# Shaping a nanobody against a DUF4440 protein

The surface this nanobody covers is built from helices, strands and loops of a DUF4440 domain-containing protein from Alphaproteobacteria. Much of it is nonpolar, a mixture of aliphatic side chains, aromatic rings and proline, with arginines and other polar residues among them.

The target sequence: MDDNDAWRNERRLWLEGSDPYRELLDEDCIMAFPAPVGLLRGRSVIIRSLQGIPRWEHLTISEKVMSRIGENFIVLGYLAEARRAEGGPYAACCTSTYHGVGADWKLIQHQHTPVD

The starting nanobody (VHH), 121 residues long: QVQLQESGGGLVQPGSSLRLSCAASGFTFDDYWMAWVRQAPGKGPEWVSSIIFDDSLKWYATSVKGRFSISRDNPSKTLYLQMNSLRPEDSAVYYCARFHLGFGPTDIDYRGQGTQVTVSS

Computed backbone of the complex, before any changes:
């Protein structure tokens, strides 16, 4: 997975419905969100939690950093600035970890640290 | 029309227990995550606990973990909060809240009118 593909996949997880989650999430993906949620584990639980929920309408990804460990791990770090149709702006520092075997890349970790 | 109605609050002594109830109507209760939020006088809202669509996943604020228990009964469209070992700092208006979750933060889209809990000697 090249750098542009990784950032494109990250944007899809914010902006699109459940299809990128079915495609990209590892079965045992762990996500950490601020209150009132917390830790979520499992692709099925994460996909179910999105049912009937509006997607983000706008997303700006900035302060991009990337770490690669061998040919099998990509870690993304970024500042997200996002807005839904109804609701105030949201900003968070995020990380995502992708694990790859050959051409098969899956998200294994995602988290938010809200800013202001 | 979405309605959430909290009940079960009251004036109790420290160390007491209370069970709050929230009756939901006007939406498909089983499709939503639910939460309890509280607000003490002169303070902003504080999240207390959340529960996923069923009883399989629950989260608690550090200040209440081990003392409070959230549950739901989907057939009766009712959310509960069992509050044990109550302390004066638990005094607040408690709100039942419906929210939705996406990739990102969650917003409360509806809450009830609240029920007062007062813990005082």

Every structure and binding effect here comes from computation rather than measurement. Residues are numbered sequentially along each chain, not by an antibody scheme, and CDR1, CDR2 and CDR3 are the binder's variable loops. Each trial makes substitutions in the best design so far, the incumbent, and is compared with it.

## Phe103Gly/Pro105Gln

Frankly, is Phe103Gly/Pro105Gln bad news for binding? No, predicted binding is about the same, and the starting design remains the incumbent.

In CDR3, Phe103 lies against the target's Leu13, Trp14, Tyr21, Met31 and His110, while the binder's Pro105 rests on target Trp56 and Tyr90. Glycine gives up the ring's packing and makes only a backbone hydrogen bond to target Tyr90, and glutamine hardly reaches the surface. The contacts do not explain why so much can be lost at so little cost.

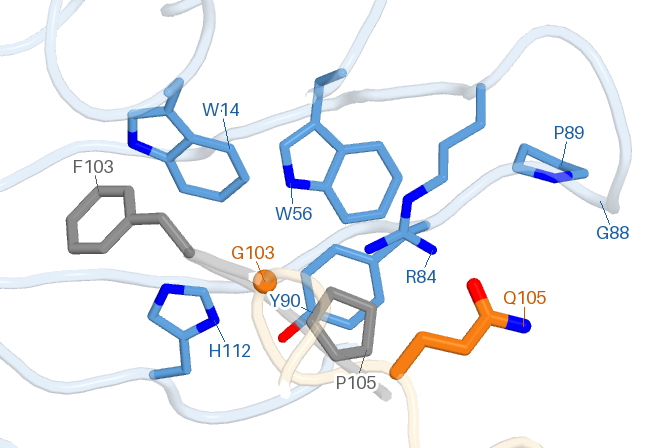
Phe103Gly/Pro105Gln near target Trp14, Trp56 and Tyr90, with old side chains in gray, new ones in orange and target residues in blue. In every panel, a dashed line is a polar contact in that particular model; the text counts only contacts that most of the models share.

## Trp59Ile/Leu101Ser

How does Trp59Ile/Leu101Ser look for binding? Unremarkable: modelled binding is essentially unchanged, so the incumbent stays.

Trp59 in CDR2 covers target Val37, Gly38 and Leu40 and hydrogen-bonds to the backbone of that stretch. Leu101 in CDR3 meets target Val37, Leu40 and Ser49. Both smaller replacements merely graze the target, and again the thinner packing goes unpunished for no evident reason.

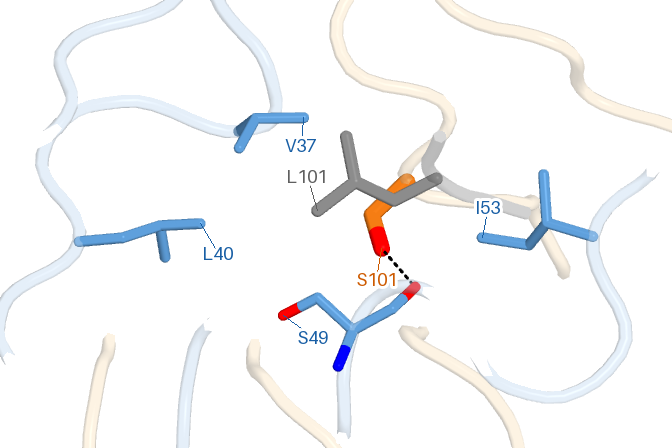
Leu101Ser beside target Val37, Leu40, Ser49 and Ile53.

## Ile52Leu/Gly104Ala

Is Ile52Leu/Gly104Ala enhancing, neutral or detrimental for affinity? Neutral, by prediction, and neither substitution is kept.

Both original residues are only lightly engaged. Leucine in CDR2 now settles on target Val45, while alanine in CDR3 fits against target Trp14, Trp56 and Tyr90 and makes a backbone hydrogen bond to target Arg84. Other backbone bonds along CDR3 are gained and lost, which suggests that the loop mostly redistributes its grip.

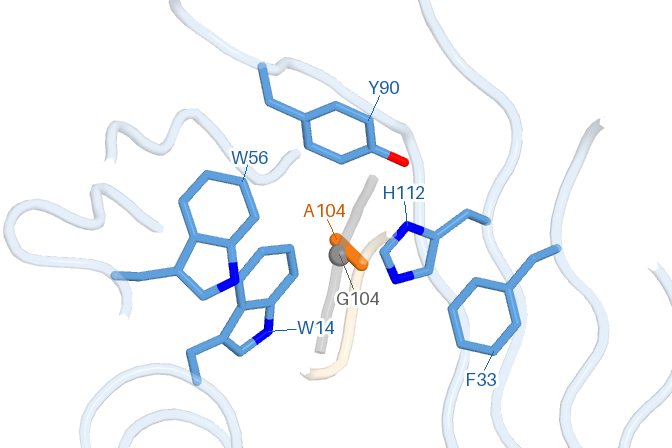
Gly104Ala among target Trp14, Trp56 and Tyr90.

## Leu101Asn/Pro105Leu

Does Leu101Asn/Pro105Leu hurt or help? Neither: computed binding holds about level, and the incumbent is unchanged.

The polar asparagine lets go of the target's nonpolar Val37 and Leu40 and only brushes its Ser49 and Ile53. Leucine at binder position 105 keeps proline's contact with target Trp56 and lies along target Arg84. The binder's Phe103 meanwhile exchanges target Leu13 and Trp14 for Leu50, so gains may offset losses.

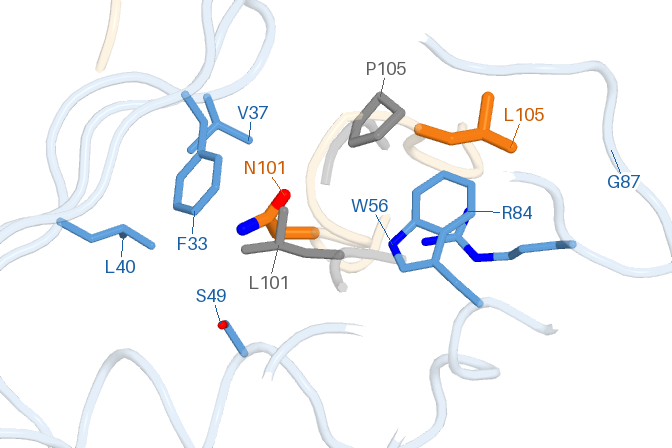
Leu101Asn/Pro105Leu with target Val37, Leu40, Ser49, Trp56 and Arg84.

## Leu57Phe/His100Arg

Does the Leu57Phe/His100Arg variant outperform the incumbent? Yes, it is predicted to bind far better, and it becomes the new incumbent.

Leu57 in CDR2 only skims target Leu40 and Val45, whereas phenylalanine spreads across target Leu39, Leu40, Arg41 and Val45. A broad ring plausibly suits this mostly greasy patch. In CDR3, histidine rests on target Ile53 and Pro54; arginine keeps the Ile53 contact and adds a hydrogen bond to the backbone of target Gly52. Since the substitutions arrive together, this trial cannot divide the credit.

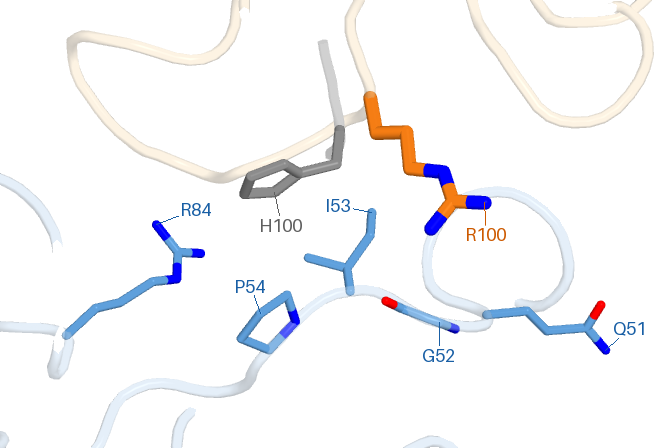
His100Arg beside target Gly52, Ile53 and Pro54.

## Trp33Asn

Is Trp33Asn bad news for binding? Yes, predicted binding suffers greatly, and the incumbent keeps its tryptophan.

This CDR1 residue sits against target Val37, Leu40 and Ser49. Asparagine offers a hydrogen bond to that serine but gives up the packing. Its neighbours loosen too: binder Phe57 leaves target Leu40 and Val45, and binder Trp59 loses its bond to the backbone of target Leu39. A small polar group apparently cannot stand in for a ring here.

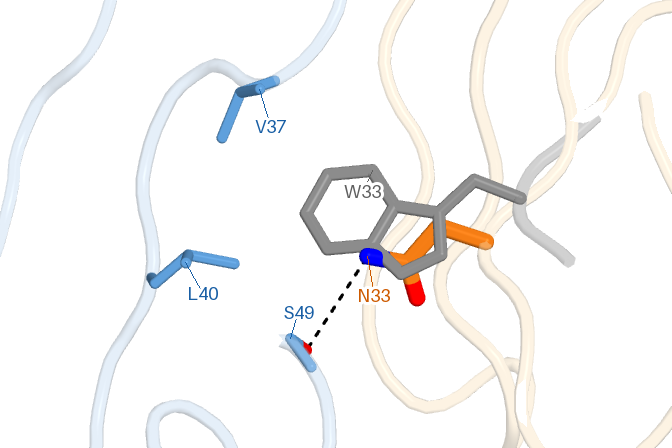
Trp33Asn facing target Val37, Leu40 and Ser49.

## Ser50Val/Phe103Gln

How does Ser50Val/Phe103Gln look? Poor: modelled binding deteriorates sharply, and the pair is dropped.

Ser50 in CDR2 hydrogen-bonds to the backbone of target Pro36; valine, lacking a hydroxyl, can only lean on that proline. Binder Phe103, which in this incumbent touches target Phe33, Leu50 and His112, gives way to a glutamine that nestles among the target's aromatic rings and bonds to its Tyr21. Losing serine's bond or burying a polar amide could be costly, as could the retreat of binder Phe57 from target Leu40 and Arg41.

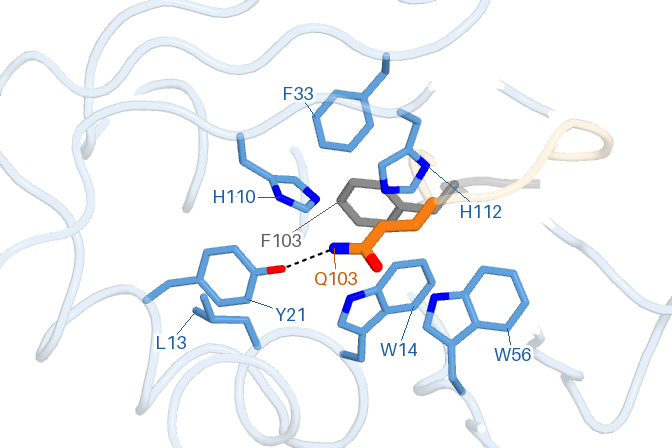
Phe103Gln among target Trp14, Tyr21, Phe33, Trp56 and His112.

## Arg100Gln

Would you class Arg100Gln as enhancing, neutral or detrimental? Neutral, with computed affinity much the same, so arginine stays.

Glutamine still lies against target Ile53 but lacks the hydrogen bond to the backbone of target Gly52. Elsewhere, binder Ile108 picks up target Pro36. Neither arginine's charge nor its hydrogen bond seems essential, which hints that the binder's Phe57 matters more in the earlier gain.

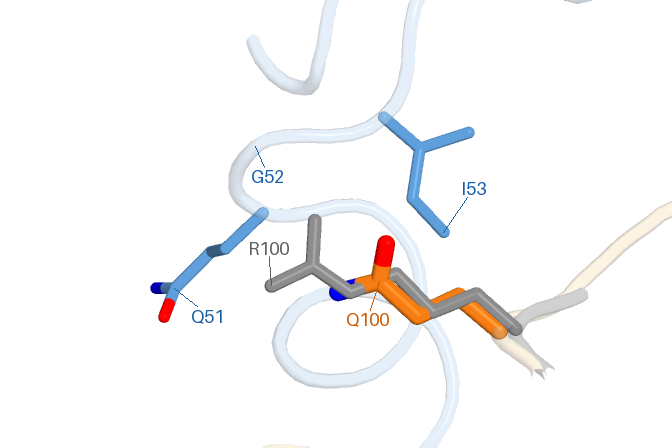
Arg100Gln beside target Gln51, Gly52 and Ile53.

## Asp54Ile/Phe103Leu

Does Asp54Ile/Phe103Leu help or hurt? It hurts: predicted binding is weaker, and the incumbent stands.

Asp54 in CDR2 has a glancing contact with target Arg48, while isoleucine finds no lasting partner. At binder position 103, leucine retains target Phe33 and Leu50 and trades His112 for Tyr21. The cost might come from removing an acid near an arginine or a ring from aromatic surroundings, but the contacts do not settle which.

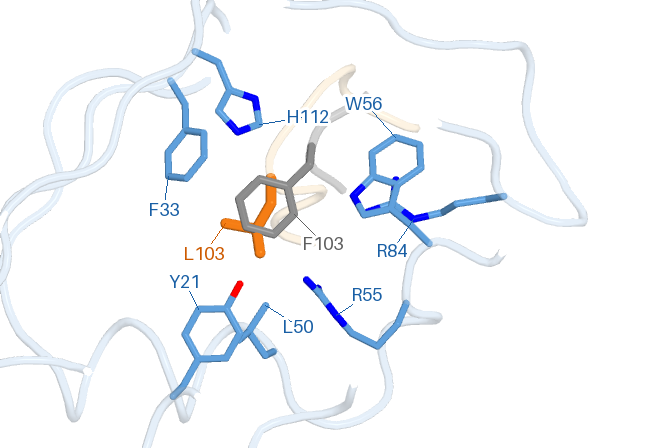
Phe103Leu with target Tyr21, Phe33, Leu50 and His112.

## Trp33Thr/Phe103Ser

Can Trp33Thr/Phe103Ser outperform the incumbent? No, it underperforms by a wide margin in the prediction and is set aside.

Small hydroxyl-bearing residues replace the CDR1 ring that covers target Val37, Leu40 and Ser49 and the CDR3 ring that meets target Phe33, Leu50 and His112. The variant cannot be placed reliably on the target, so its new contacts are unknown. The result agrees with Trp33Asn, though either substitution may contribute.

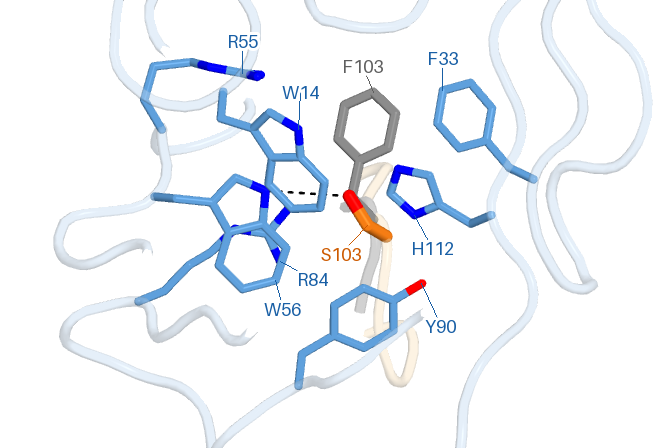
Phe103Ser with target Trp14, Phe33, Trp56 and His112.

## Trp33Arg/Ser50Phe

Plainly put, is Trp33Arg/Ser50Phe bad news? Yes, binding is expected to suffer badly, and neither substitution goes forward.

Arginine brings a charge where tryptophan covers the target's nonpolar Val37 and Leu40. Phenylalanine brings bulk where serine bonds to the backbone of target Pro36. Either mismatch could be responsible, but this is inference from the old contacts, since no trustworthy bound arrangement emerges.

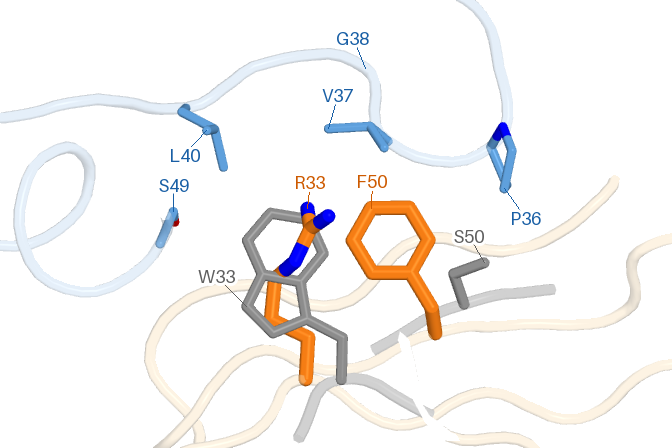
Trp33Arg/Ser50Phe with target Pro36, Val37, Leu40 and Ser49.

## Phe53Glu/Gly102Glu

What is the outlook for Phe53Glu/Gly102Glu? Poor: computed binding falls steeply, and the incumbent is retained.

Phe53 in CDR2 lies on target Arg48 and Ser49, and Gly102 in CDR3 makes a backbone hydrogen bond to target Arg84. Each glutamate forms a salt bridge with the neighbouring arginine. Why is that not enough? Charged groups must shed water to pair, and these bridges may not repay that cost along with the loss of the ring's packing and glycine's flexibility.

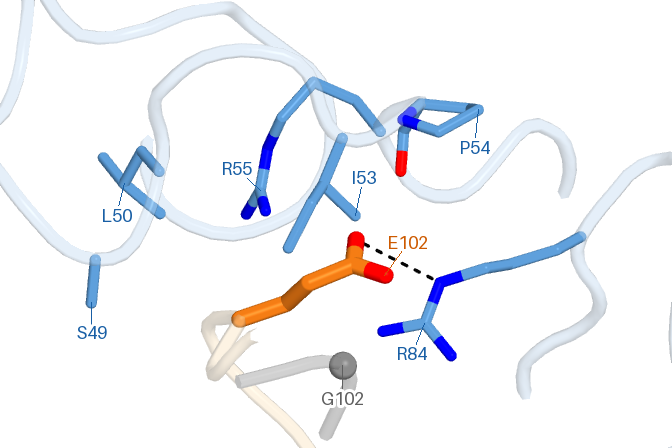
Gly102Glu near target Ile53 and Arg84.

## Trp33Phe

Is Trp33Phe enhancing, neutral or detrimental? Enhancing: predicted affinity rises, and this variant takes over as incumbent.

Of tryptophan's partners on the target, Val37, Leu40 and Ser49, the smaller ring keeps only the serine. Yet binder Phe99 now reaches target Val37, binder Leu101 reaches target Leu50, and binder Phe103 reaches target Leu13. The gain belongs to this lone substitution. Perhaps phenylalanine preserves the aromatic face that asparagine lacks while leaving CDR3 more room to settle.

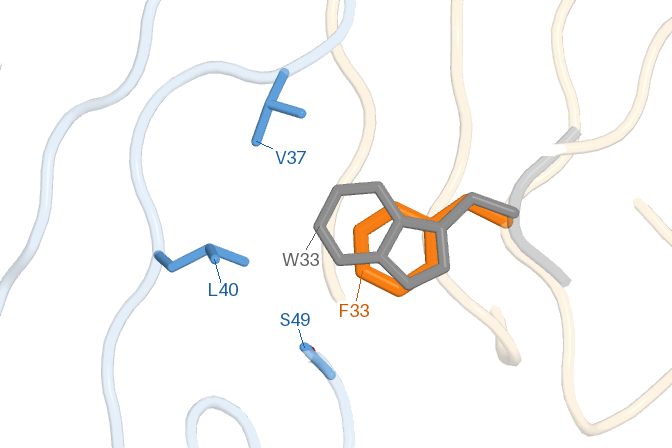
Trp33Phe facing target Val37, Leu40 and Ser49.

## Phe103Glu/Pro105Ala

Would you say Phe103Glu/Pro105Ala hurts or helps? Neither, as modelled binding is about equal, and the incumbent stays.

Binder Phe103 is by now surrounded by target Leu13, Trp14, Tyr21, Phe33, His110 and His112, and binder Pro105 rests on target Trp56 and Tyr90. Their replacements leave those sites for target Pro36, which alanine presses against and glutamate scarcely meets. The contacts leave the tie unexplained, a warning that a well-surrounded residue need not be indispensable.

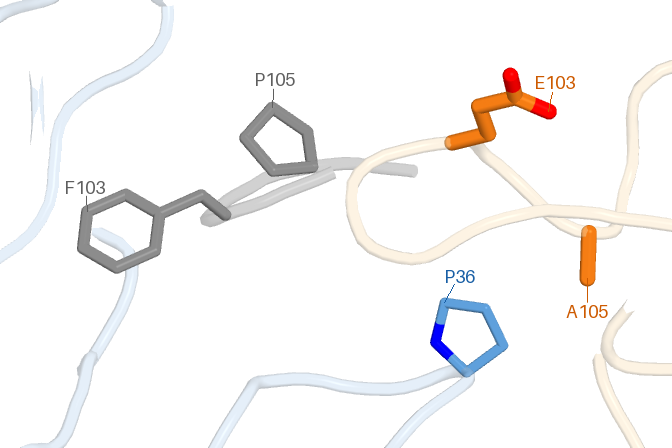
Phe103Glu/Pro105Ala near target Pro36, with the old binder laid onto the new pose.

## Phe53Tyr/Arg100Ser

Does Phe53Tyr/Arg100Ser outperform the incumbent? No, the two are predicted to perform alike, and the pair is not adopted.

Tyrosine keeps phenylalanine's packing on target Arg48 and Ser49, and its contact with target Val45 becomes a hydrogen bond to the backbone. Serine touches target Ile53 but forfeits the bond that arginine makes, in this incumbent, to the backbone of target Gln51. Binder position 100 again looks tolerant, and keeping a ring at binder position 53 may be what makes that change harmless.

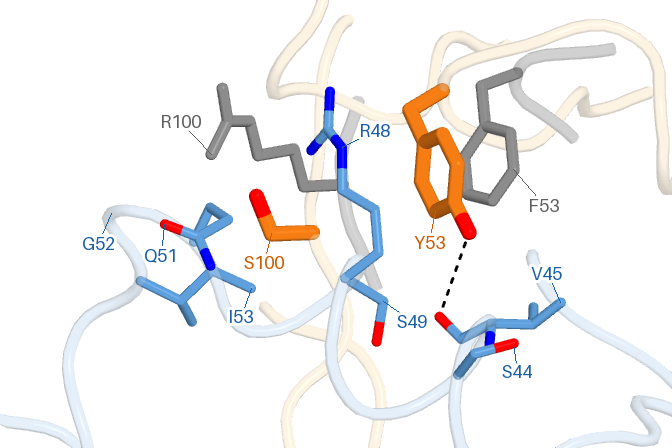
Phe53Tyr/Arg100Ser with target Val45, Arg48, Ser49, Gln51 and Ile53.

## Phe57Leu/Gly104Thr

Does Phe57Leu/Gly104Thr spell bad news? Yes, predicted binding suffers, so the incumbent holds.

Returning to leucine shrinks a contact spanning target Leu39, Leu40, Arg41 and Val45 to Leu40 alone. Threonine settles on target Tyr90, which glycine only brushes, while the neighbouring binder Phe103 loses target Leu13 and Trp14. This strengthens the case for a ring at binder position 57, although a branched threonine might also disturb CDR3.

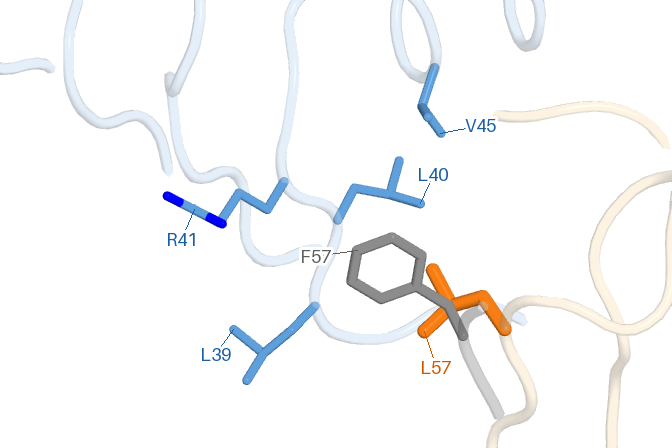
Phe57Leu against target Leu39, Leu40, Arg41 and Val45.

## Leu101Phe/Gly102Lys

How does Leu101Phe/Gly102Lys look for binding? Promising: computed binding improves, and both substitutions enter the incumbent.

Phenylalanine retains leucine's contacts with target Phe33, Val37, Ser49 and Leu50 and extends to target Leu40. Lysine keeps glycine's backbone bond to target Arg84 and lies along both that residue and target Ile53. Like charges end up close together, so the added nonpolar contact presumably outweighs any repulsion. Neither substitution is tested alone.

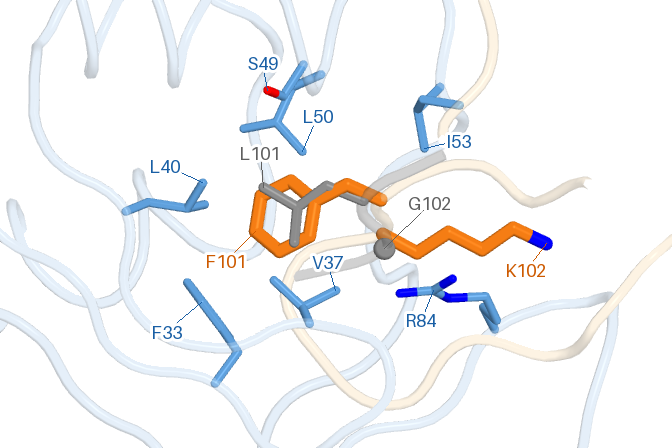
Leu101Phe/Gly102Lys with target Phe33, Val37, Leu40, Ile53 and Arg84.

## The resulting design

The best design overall carries Trp33Phe/Leu57Phe/His100Arg/Leu101Phe/Gly102Lys. It is predicted to bind far better than the start, and its interface is modelled with confidence.

Its sequence: QVQLQESGGGLVQPGSSLRLSCAASGFTFDDYFMAWVRQAPGKGPEWVSSIIFDDSFKWYATSVKGRFSISRDNPSKTLYLQMNSLRPEDSAVYYCARFRFKFGPTDIDYRGQGTQVTVSS

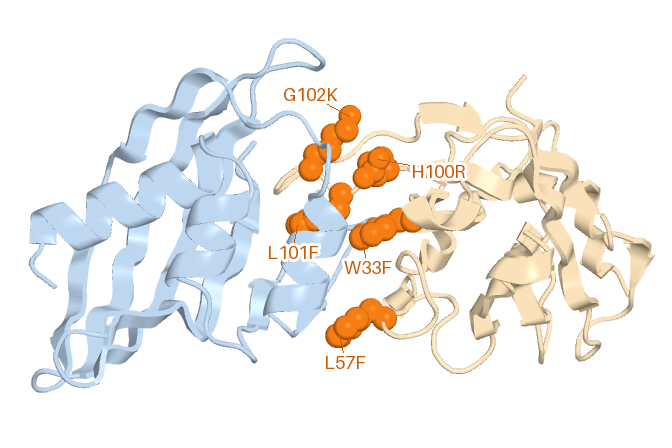
The whole final complex, with the target in pale blue, the binder in pale orange and side chains that differ from the start as orange spheres.

## What does this target want from a binder?

The predictions favor aromatic rings over the target's patch of Val37, Leu40, Val45, Ser49 and Leu50. The cleanest evidence is at binder position 33, where phenylalanine beats tryptophan and asparagine is far worse. Phenylalanine also appears favored at binder positions 57 and 101, the latter alongside Lys102, though that evidence comes from paired substitutions.

Around this core, the predictions favor keeping the binder's small Ser50, bonded to the backbone of target Pro36, and a ring at binder position 53 against target Arg48. Binder position 100 accepts arginine, glutamine or serine. The binder's Trp59, Phe103 and Pro105 all pack on the target, yet each is replaced in some pair without a clear predicted loss.

What the predictions disfavor is a polar or charged residue at binder position 33 and, with the caution due to paired changes, a larger nonpolar residue at 50 or glutamates at 53 and 102. On this surface, well-fitted nonpolar packing is expected to gain more than matching the target's arginines with acids.